The target was a DUF2794 domain-containing protein from Alphaproteobacteria. Its site consisted of strand segments and neighboring loops, flanked by helices, and the binder designed against it was a nanobody (VHH).

Target sequence: MNAGASTSRIAFDRRELDDILNLYGRMVAAGEWRDYAIDFLKDKAVFSIFRRASEVPLYRIVKDPKLAARQGAYSVIAATGLILKRGHELRRVLAALEKPLRAVQ

Starting nanobody: EVQLVESGGGLVQPGGSLTLSCAASGSTSSILAMAWYRQAPGKKRELVAGINSDDDKDYMDSVKGRFTISRDNAKNSVYLQMNSLRAEDTAVYYCAAADYNEPPTLYWGQGTLVTVSS

Predicted starting complex, target first:
């Protein structure tokens, strides 16, 4: 989905969503994650990950284009607000979430 | 297991400065990020500043320009330099660490009290 046209909404594009949902699907299969929400806002896009839908998110994956020329547009943020990883390439940022799965193995 | 020990809290006058220190020990190689939180009486604990393994730093708006977070990897320590302190900065300050093995869960220190009062 490319919503960059119109009215100041930031969205994940198709490639970004494919990468996020591939990780999400693996983590659901592993029993770690159960639900998600996507928000397209004026200044950023947010993919929120939940263990239970009625709780605060475990993680948020954020795309903020204003940061693209600086620390990078993508970040992963813990439930408590702490930024776990930030960078220019979504796949590298998502890697912060993959390590808990490998640690179990 | 990670253990966190804070130090450096105390009583300081408005406009003064303090440096908080947090030393991490135990299984420190798995730490993704460290942070300072604070909690004033009757308020929710709030994130003050965070730093991750790539040295990316983040601050709450009310402390930007006054507080600086830094780390020393050789000592497994994180620091919070607090300048231009105000009465509203009075709180118990907690060090926290996020771990690769359980990233949603933070390890917490015991807290160190900062009081800004004349």
């Amino acid at each position: 989905m490319n919503a960059g046209a119109s009215t100041s909404r930031i969205a994940f594009d198709r490639r970004e969503l494919d990468d996020i949902l591939n990780l999400y699907g693996r983590m659901v299969a592993a029993g770690e994650w159960r639900d998600y929400a996507i928000d397209f806002l004026k200044d950023k896009a947010v993919f929120s990950i939940f263990r239970r839908a009625s709780e605060v998110p475990l993680y948020r994956i954020v795309k903020d284009p204003k940061l693209a020329a600086r620390q990078g547009a993508y970040s992963v943020i813990a439930a408590t607000g702490l930024i776990l990883k930030r960078g220019h390439e979504l796949r590298r940022v998502l890697a912060a979430l993959e390590k808990p799965l490998r640690a179990v193995q | 297991e990670v253990q966190l020990v804070e130090s450096g809290g105390g009583l300081v006058q408005p406009g003064g400065s303090l440096t908080l220190s947090c030393a991490a020990s135990g299984s420190t190689s798995s730490i993704l990020a460290m942070a300072w939180y604070r909690q004033a009486p009757g308020k929710k604990r709030e994130l003050v500043a965070g730093i991750n393994s790539d040295d990316d730093k983040d601050y709450m708006d009310s402390v930007k320009g006054r507080f600086t977070i830094s780390r020393d990897n050789a000592k497994n320590s994180v620091y919070l330099q607090m300048n231009s302190l105000r009465a509203e900065d009075t709180a118990v300050y907690y060090c926290a660490a996020a771990d690769y093995n359980e990233p949603p869960t933070l390890y917490w220190g015991q807290g160190t009290l900062v009081t800004v009062s004349s």

All structures and binding effects described here were predicted, and none was measured. Numbering runs sequentially along each chain, without an antibody scheme.

In the starting model, binder A33 and A35 in CDR1 lay against target L82, and framework Y37 hydrogen-bonded to target T80. In CDR2, D54 formed a salt bridge with target K85, while D58 rested on target I83. CDR3 reached target L58, Y59 and T80. Each mutant was built on the baseline, meaning the best design so far, and compared with it. Substitutions always refer to the binder.

## Mutant 1: N52V/Y100W/P104Y

N52V/Y100W/P104Y underperformed the starting design in silico. Binder N52 in CDR2 had only grazed target I83 through R86. In CDR3, Y100 had brushed target P100, and P104 had packed against target L58 and Y59. The mutant could not be placed reliably, so whether the larger rings or the loss of the amide mattered remained open.

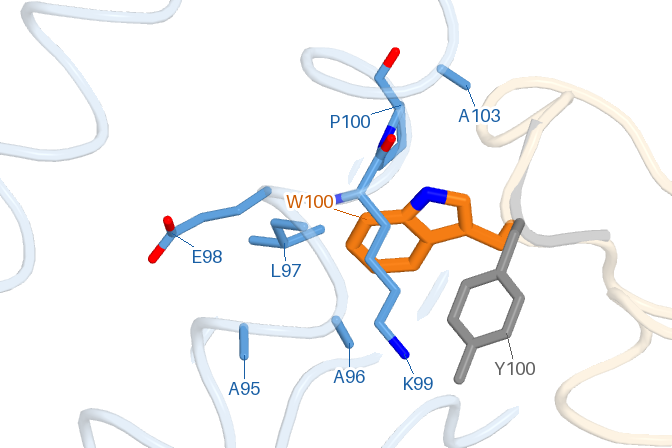
Y100W overlaid on the baseline pose near target A96, K99 and P100, with the old side chain gray, the new one orange and target residues blue. The close-ups each come from a single predicted structure, whose polar contacts are dashed; the text counts only contacts that most of the models share.

## Mutant 2: D54E/L106W

The calculation strongly disfavored D54E/L106W. Binder D54 had paired with target K85, and L106 in CDR3 had leaned on target T80. Glutamate kept the charge but added length, while tryptophan added considerable bulk. Either could have spoiled the fit, and no dependable pose emerged to distinguish them.

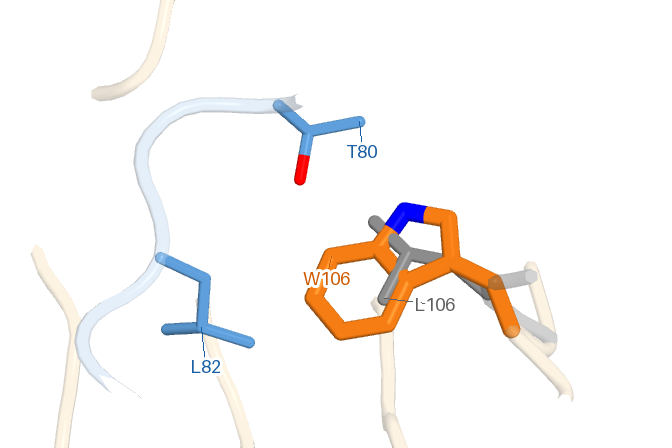
L106W superimposed on the baseline pose beside target T80 and L82.

## Mutant 3: D56N/A98G

D56N/A98G was expected to reduce affinity. Binder D56 in CDR2 had made marginal contact with target Q71 and R86, as had A98 in CDR3 with target L82 and L84. The new binding geometry was uncertain. Losing a negative charge near arginine or loosening the base of CDR3 might have hurt, but such light contacts explained little.

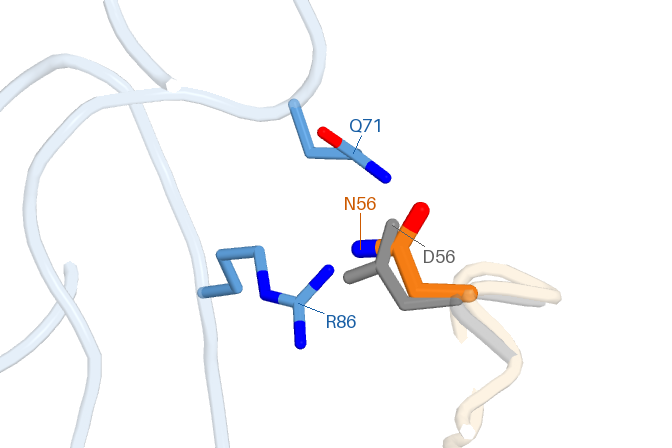
D56N laid onto the baseline pose with target Q71 and R86.

## Mutant 4: D54P/D58G/Y100F

D54P/D58G/Y100F underperformed by a wide margin in silico. It removed the binder carboxylate that paired with target K85, the side chain resting on target I83, and a hydroxyl at the interface's edge. No trustworthy complex resulted. Proline and glycine could also have altered the CDR2 backbone, so the cost could not be assigned to one substitution.

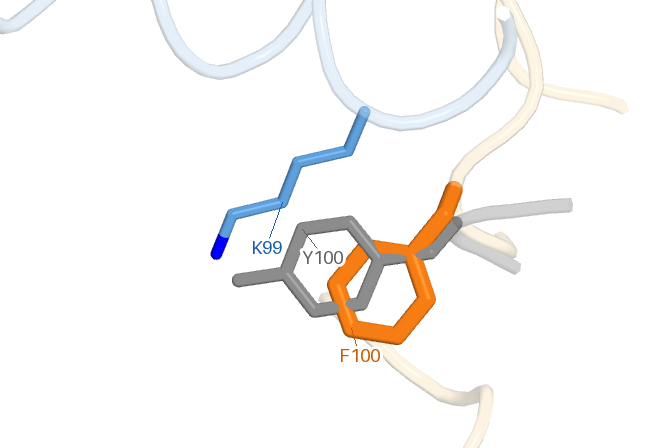
Y100F overlaid on the baseline pose near target K99.

## Mutant 5: A35R

A35R alone was heavily disfavored by the calculation. The methyl group of binder A35 had sat against target L82, whereas the arginine mutant found no convincing placement. A long, charged side chain probably could not fit where a small nonpolar one had accommodated the leucine.

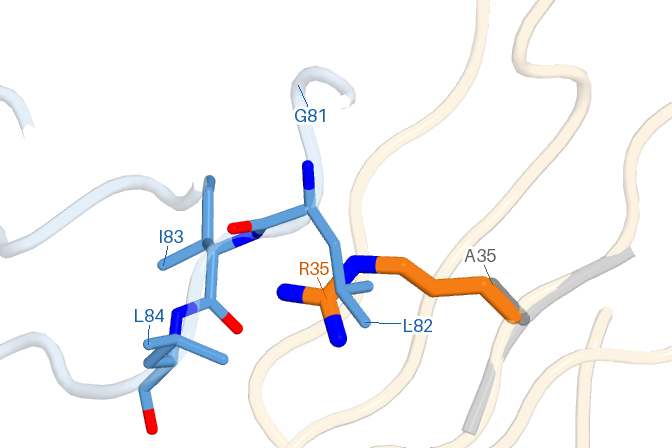
A35R set into the baseline pose beside target G81 through L84.

## Mutant 6: A33E

A large reduction in affinity was expected from A33E. Binder A33 had also packed against target L82, and with glutamate there the pose became unreliable. The likely problem was crowding, the cost of burying a carboxylate against a hydrophobic surface, or both.

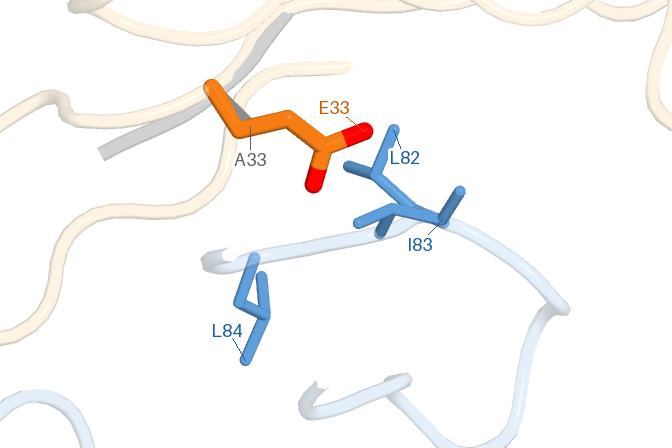
A33E superimposed on the baseline pose with target L82, I83 and L84.

## Mutant 7: A33V/Y100Q

In silico, A33V/Y100Q greatly underperformed the baseline. Valine kept binder position 33 nonpolar but added branching next to target L82, and glutamine replaced a ring that had scarcely reached target P100. Tight space around the leucine was a plausible explanation, although the second substitution and the uncertain pose left this unproven.

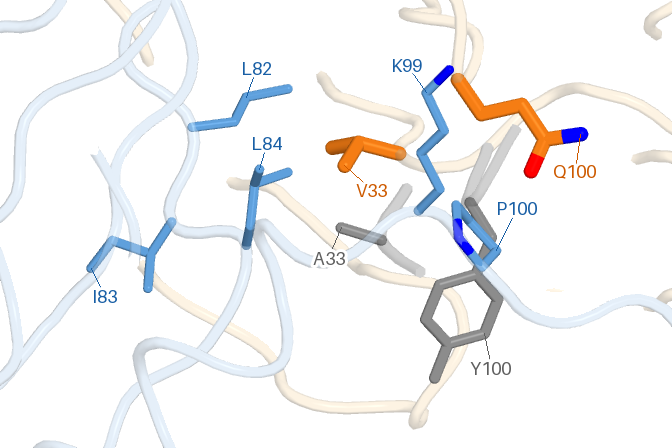
A33V and Y100Q with target L82 through L84, K99 and P100.

## Mutant 8: N52T

N52T outperformed the starting design in silico and became the baseline. Where binder N52 had only skimmed the target, T52 packed against target I83 and L84. Threonine's methyl group probably suited these hydrophobic residues better than the polar amide had.

Other contacts shifted too. Binder D56 gained a salt bridge to target R86, binder K57 gained a backbone hydrogen bond to the same residue, and framework L47 met target L82. Binder P104 lost its contact with target Y59. The pattern suggested that one small substitution had seated CDR2 more closely.

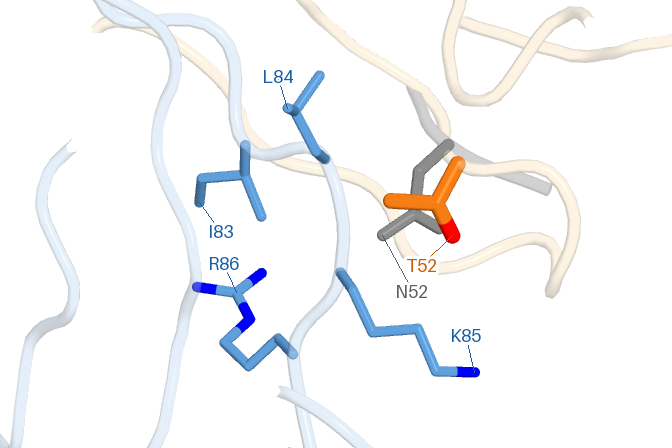
N52T alongside target I83, L84, K85 and R86.

## Mutant 9: Y100A

Y100A was expected to leave affinity about unchanged and was not kept. In the new baseline, binder Y100 had lain against target K99, P100 and V104. Alanine made no persistent contact, while binder P104 regained target Y59. Either the ring had contributed little or the recovered packing offset its loss.

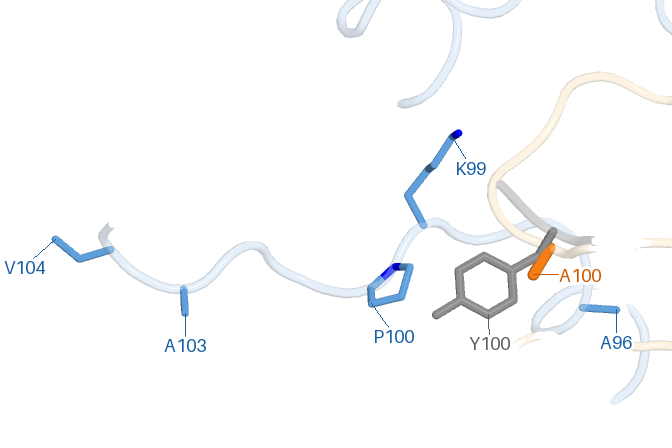
Y100A near target A96, K99, P100 and V104.

## Mutant 10: A33V/M34Y/D56L

A33V/M34Y/D56L was strongly disfavored by the calculation. Binder A33 had contacted target L82 and L84, with neighboring M34 barely involved, and binder D56 had paired with target R86. Leucine could not preserve that salt bridge, and the larger CDR1 residues may have disturbed packing. No reliable complex was available to separate these effects.

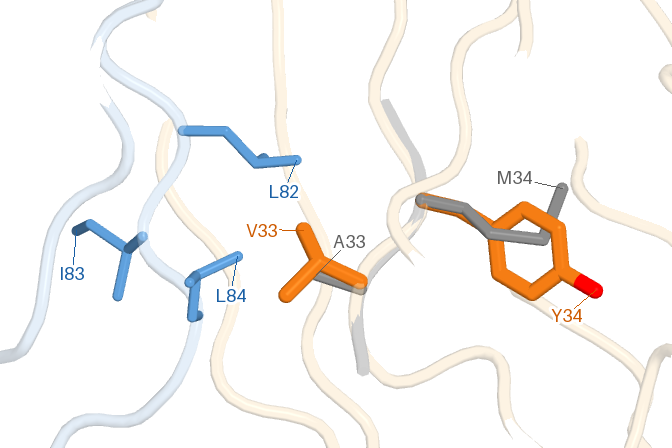
A33V and M34Y overlaid on the baseline pose by target L82 through L84.

## Mutant 11: S29M/T52D

S29M/T52D underperformed in silico. Binder S29 in CDR1 had hydrogen-bonded to the backbone of target V104, but methionine held no lasting contact. Aspartate at binder position 52 only grazed the surface that threonine had packed against. The links from binder D56 and K57 to target R86 disappeared, although binder P104 recovered target Y59. This near reversal of the N52T contacts pointed toward T52D, without excluding a cost from S29M.

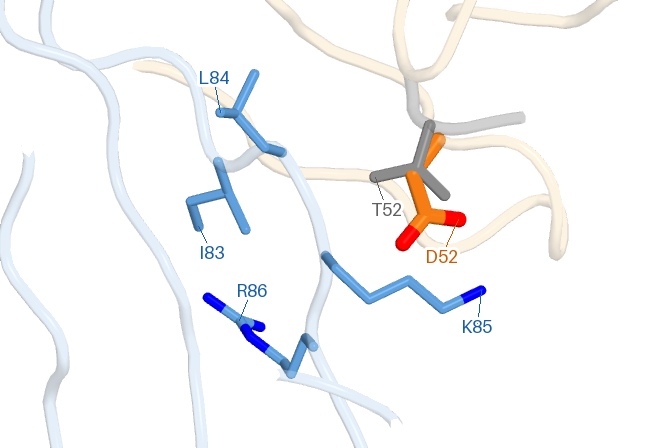
T52D beside target I83 through R86.

## Mutant 12: S30M/K57G

S30M/K57G was expected to reduce affinity sharply. Binder S30 had lightly touched target V104, and binder K57 had made a backbone hydrogen bond to target R86. The mutant's placement was unresolved. Glycine could in principle have kept that bond, so added CDR2 flexibility was one possible cause, and methionine's bulk another.

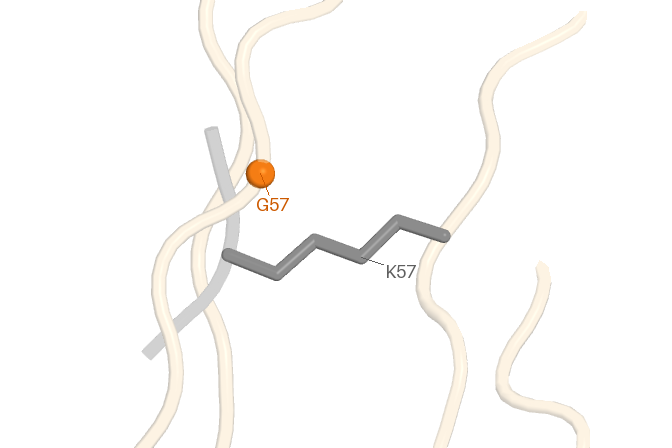
K57G, with no target residue close enough to be drawn.

## Mutant 13: D54R/L106I

The calculation disfavored D54R/L106I by a large margin. Arginine put a positive charge where binder D54 had paired with target K85, and isoleucine reshaped the side chain resting on target T80. Charge repulsion was a reasonable suspect, though no credible pose was obtained to support it.

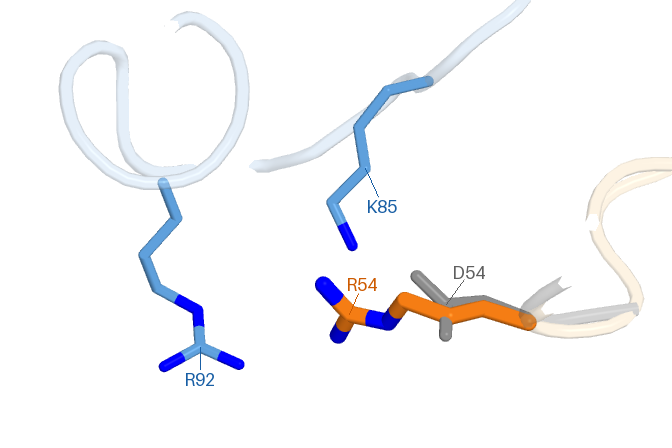
D54R laid onto the baseline pose near target K85 and R92.

## Mutant 14: G50M/Y100Q

G50M/Y100Q underperformed severely in silico. Binder G50 in CDR2 had just reached target L82, and binder Y100 had rested on target K99, P100 and V104. The mutant had no well-defined pose. Since removing the ring had been neutral on this baseline, crowding by methionine near the leucine seemed the likelier cause.

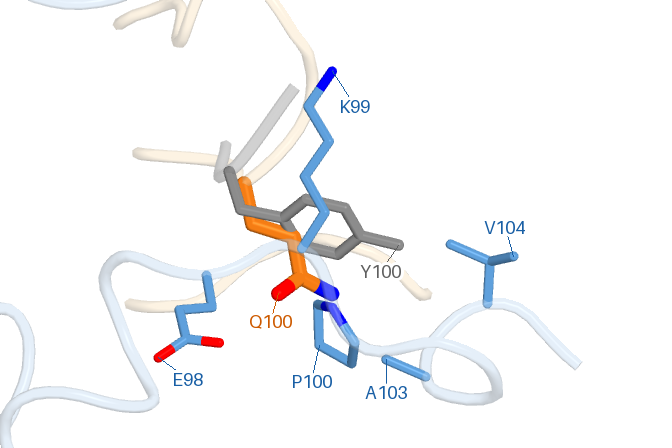
Y100Q superimposed on the baseline pose near target K99, P100 and V104.

## Mutant 15: L32V/D56P/D58T

A steep drop in affinity was predicted for L32V/D56P/D58T. Binder L32 had packed against target L84, and binder D58 against target I83, while both aspartates had formed salt bridges with target R86. Removing both charges may have been costly, but the shorter valine and restrictive proline could also have contributed. The new contacts could not be established.

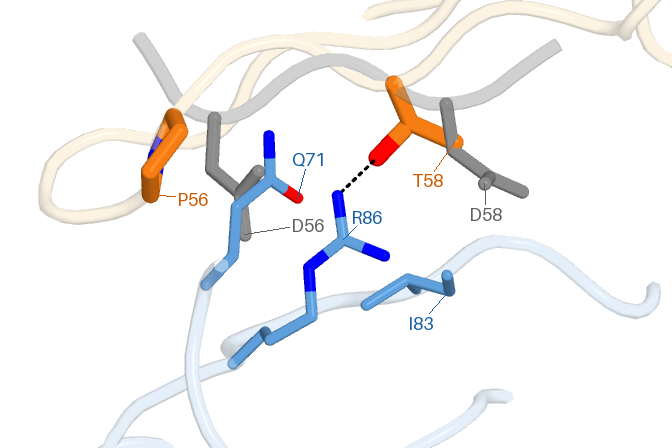
D58T and D56P with target Q71, I83 and R86.

## Mutant 16: K57P/P104I

K57P/P104I was favored by the calculation, and both substitutions joined N52T in the baseline. Binder P57 retained the backbone hydrogen bond to target R86, showing that the bond did not need lysine's side chain. Proline may also have steadied the loop.

In CDR3, P104 had rested on target L58, whereas I104 packed against target Y59 and made a backbone hydrogen bond to it. Replacing proline freed a backbone NH, which plausibly enabled that bond. Neither substitution was tested alone, so the gain belonged to the pair.

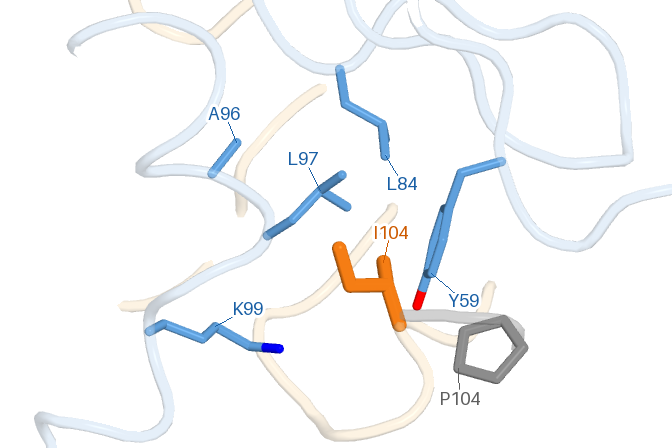
P104I, with the old binder laid onto the new pose, among target Y59, L84, A96, L97 and K99.

## Mutant 17: L32V/A33T/D54W

L32V/A33T/D54W fell far short of the baseline in silico. Binder L32 and A33 had together covered target L82 and L84, and binder D54 had paired with target K85. The mutant, which could not be positioned with confidence, altered that hydrophobic patch and removed the charge at once. Either could have accounted for the loss.

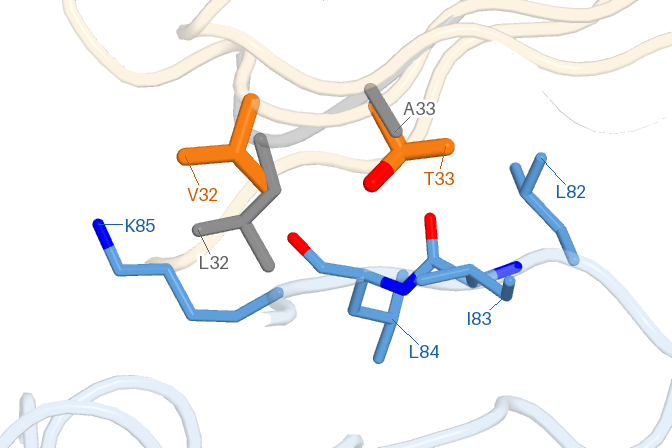
A33T and L32V overlaid on the baseline pose beside target L82 through K85.

## Mutant 18: Y100A/E102R

The calculation disfavored Y100A/E102R. Binder Y100 had packed against target A96 and K99, while alanine only brushed target P100. In CDR3, E102 had contacted target M27 and E32, despite sharing the latter's charge. Arginine might have seemed a better partner, yet it made no steady contact, and a new backbone hydrogen bond from binder P103 to target Y59 did not compensate. Lost packing apparently outweighed any relief of repulsion.

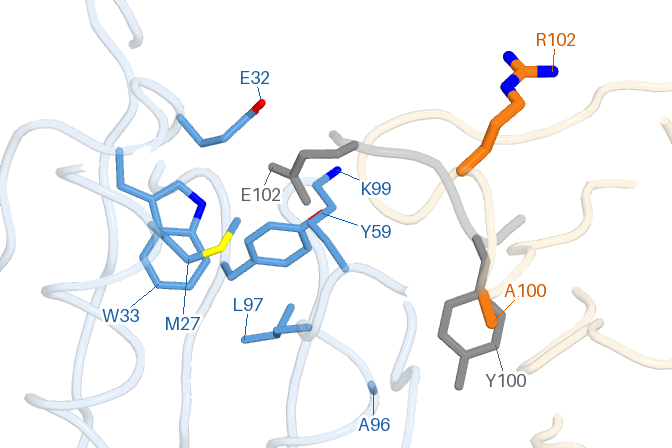
Y100A and E102R with target M27, E32, Y59, A96 and K99.

## Mutant 19: D58N/Y100A/L106I

D58N/Y100A/L106I was expected to enhance affinity, and all three substitutions were kept. Binder N58 preserved the packing against target I83 without aspartate's charge. Binder A100 only grazed target K99, giving up tyrosine's packing there and on target A96, while binder I106 touched target T80 more lightly than leucine had. These contacts did not explain the improvement, and no single substitution could be credited.

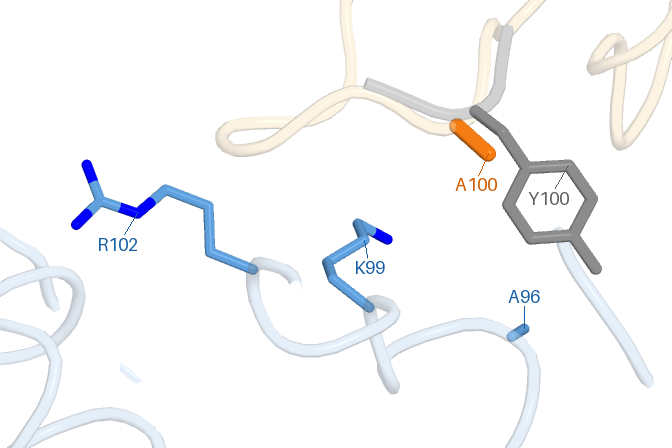
Y100A near target A96, K99 and R102.

## The final design and what the predictions favored

Mutant 19 was the best design overall. It carried N52T/K57P/D58N/Y100A/P104I/L106I and far outperformed the starting nanobody in silico.

Final sequence: EVQLVESGGGLVQPGGSLTLSCAASGSTSSILAMAWYRQAPGKKRELVAGITSDDDPNYMDSVKGRFTISRDNAKNSVYLQMNSLRAEDTAVYYCAAADANEPITIYWGQGTLVTVSS

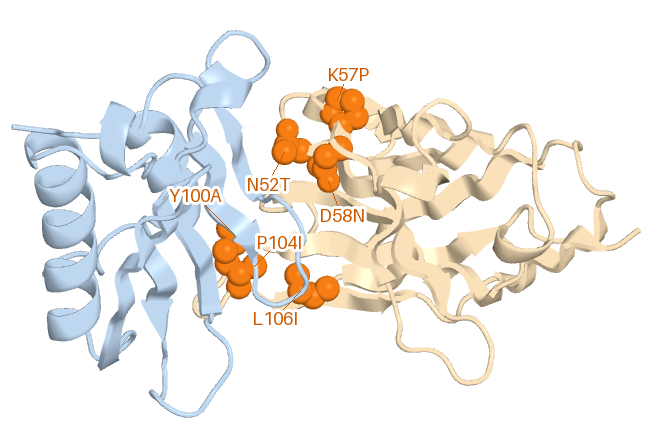
The final complex, with the target pale blue, the binder pale orange and side chains that differ from the start as orange spheres.

The predictions favored a close fit along target T80 through R86. Small, nonpolar alanines at binder positions 33 and 35 accommodated target L82, binder L32 covered target L84, and framework Y37 hydrogen-bonded to target T80. Threonine at binder position 52, against target I83, was the only substitution to bring a predicted gain alone. Binder D54 and D56 supplied negative charges for target K85 and R86, supported by binder P57's backbone hydrogen bond and N58's packing.

In CDR3, the favored design engaged target Y59 through the hydrophobic side chain and backbone of binder I104. Binder E102 hydrogen-bonded to target W33 and Y59, while binder position 100 needed no aromatic ring.

The clearest things to avoid were larger, charged residues at binder positions 33 and 35. The predictions also disfavored every mutant that put a branched residue at binder position 33, replaced binder G50, D54, D56 or E102, or introduced glycine into CDR2, although those substitutions were only tested alongside others.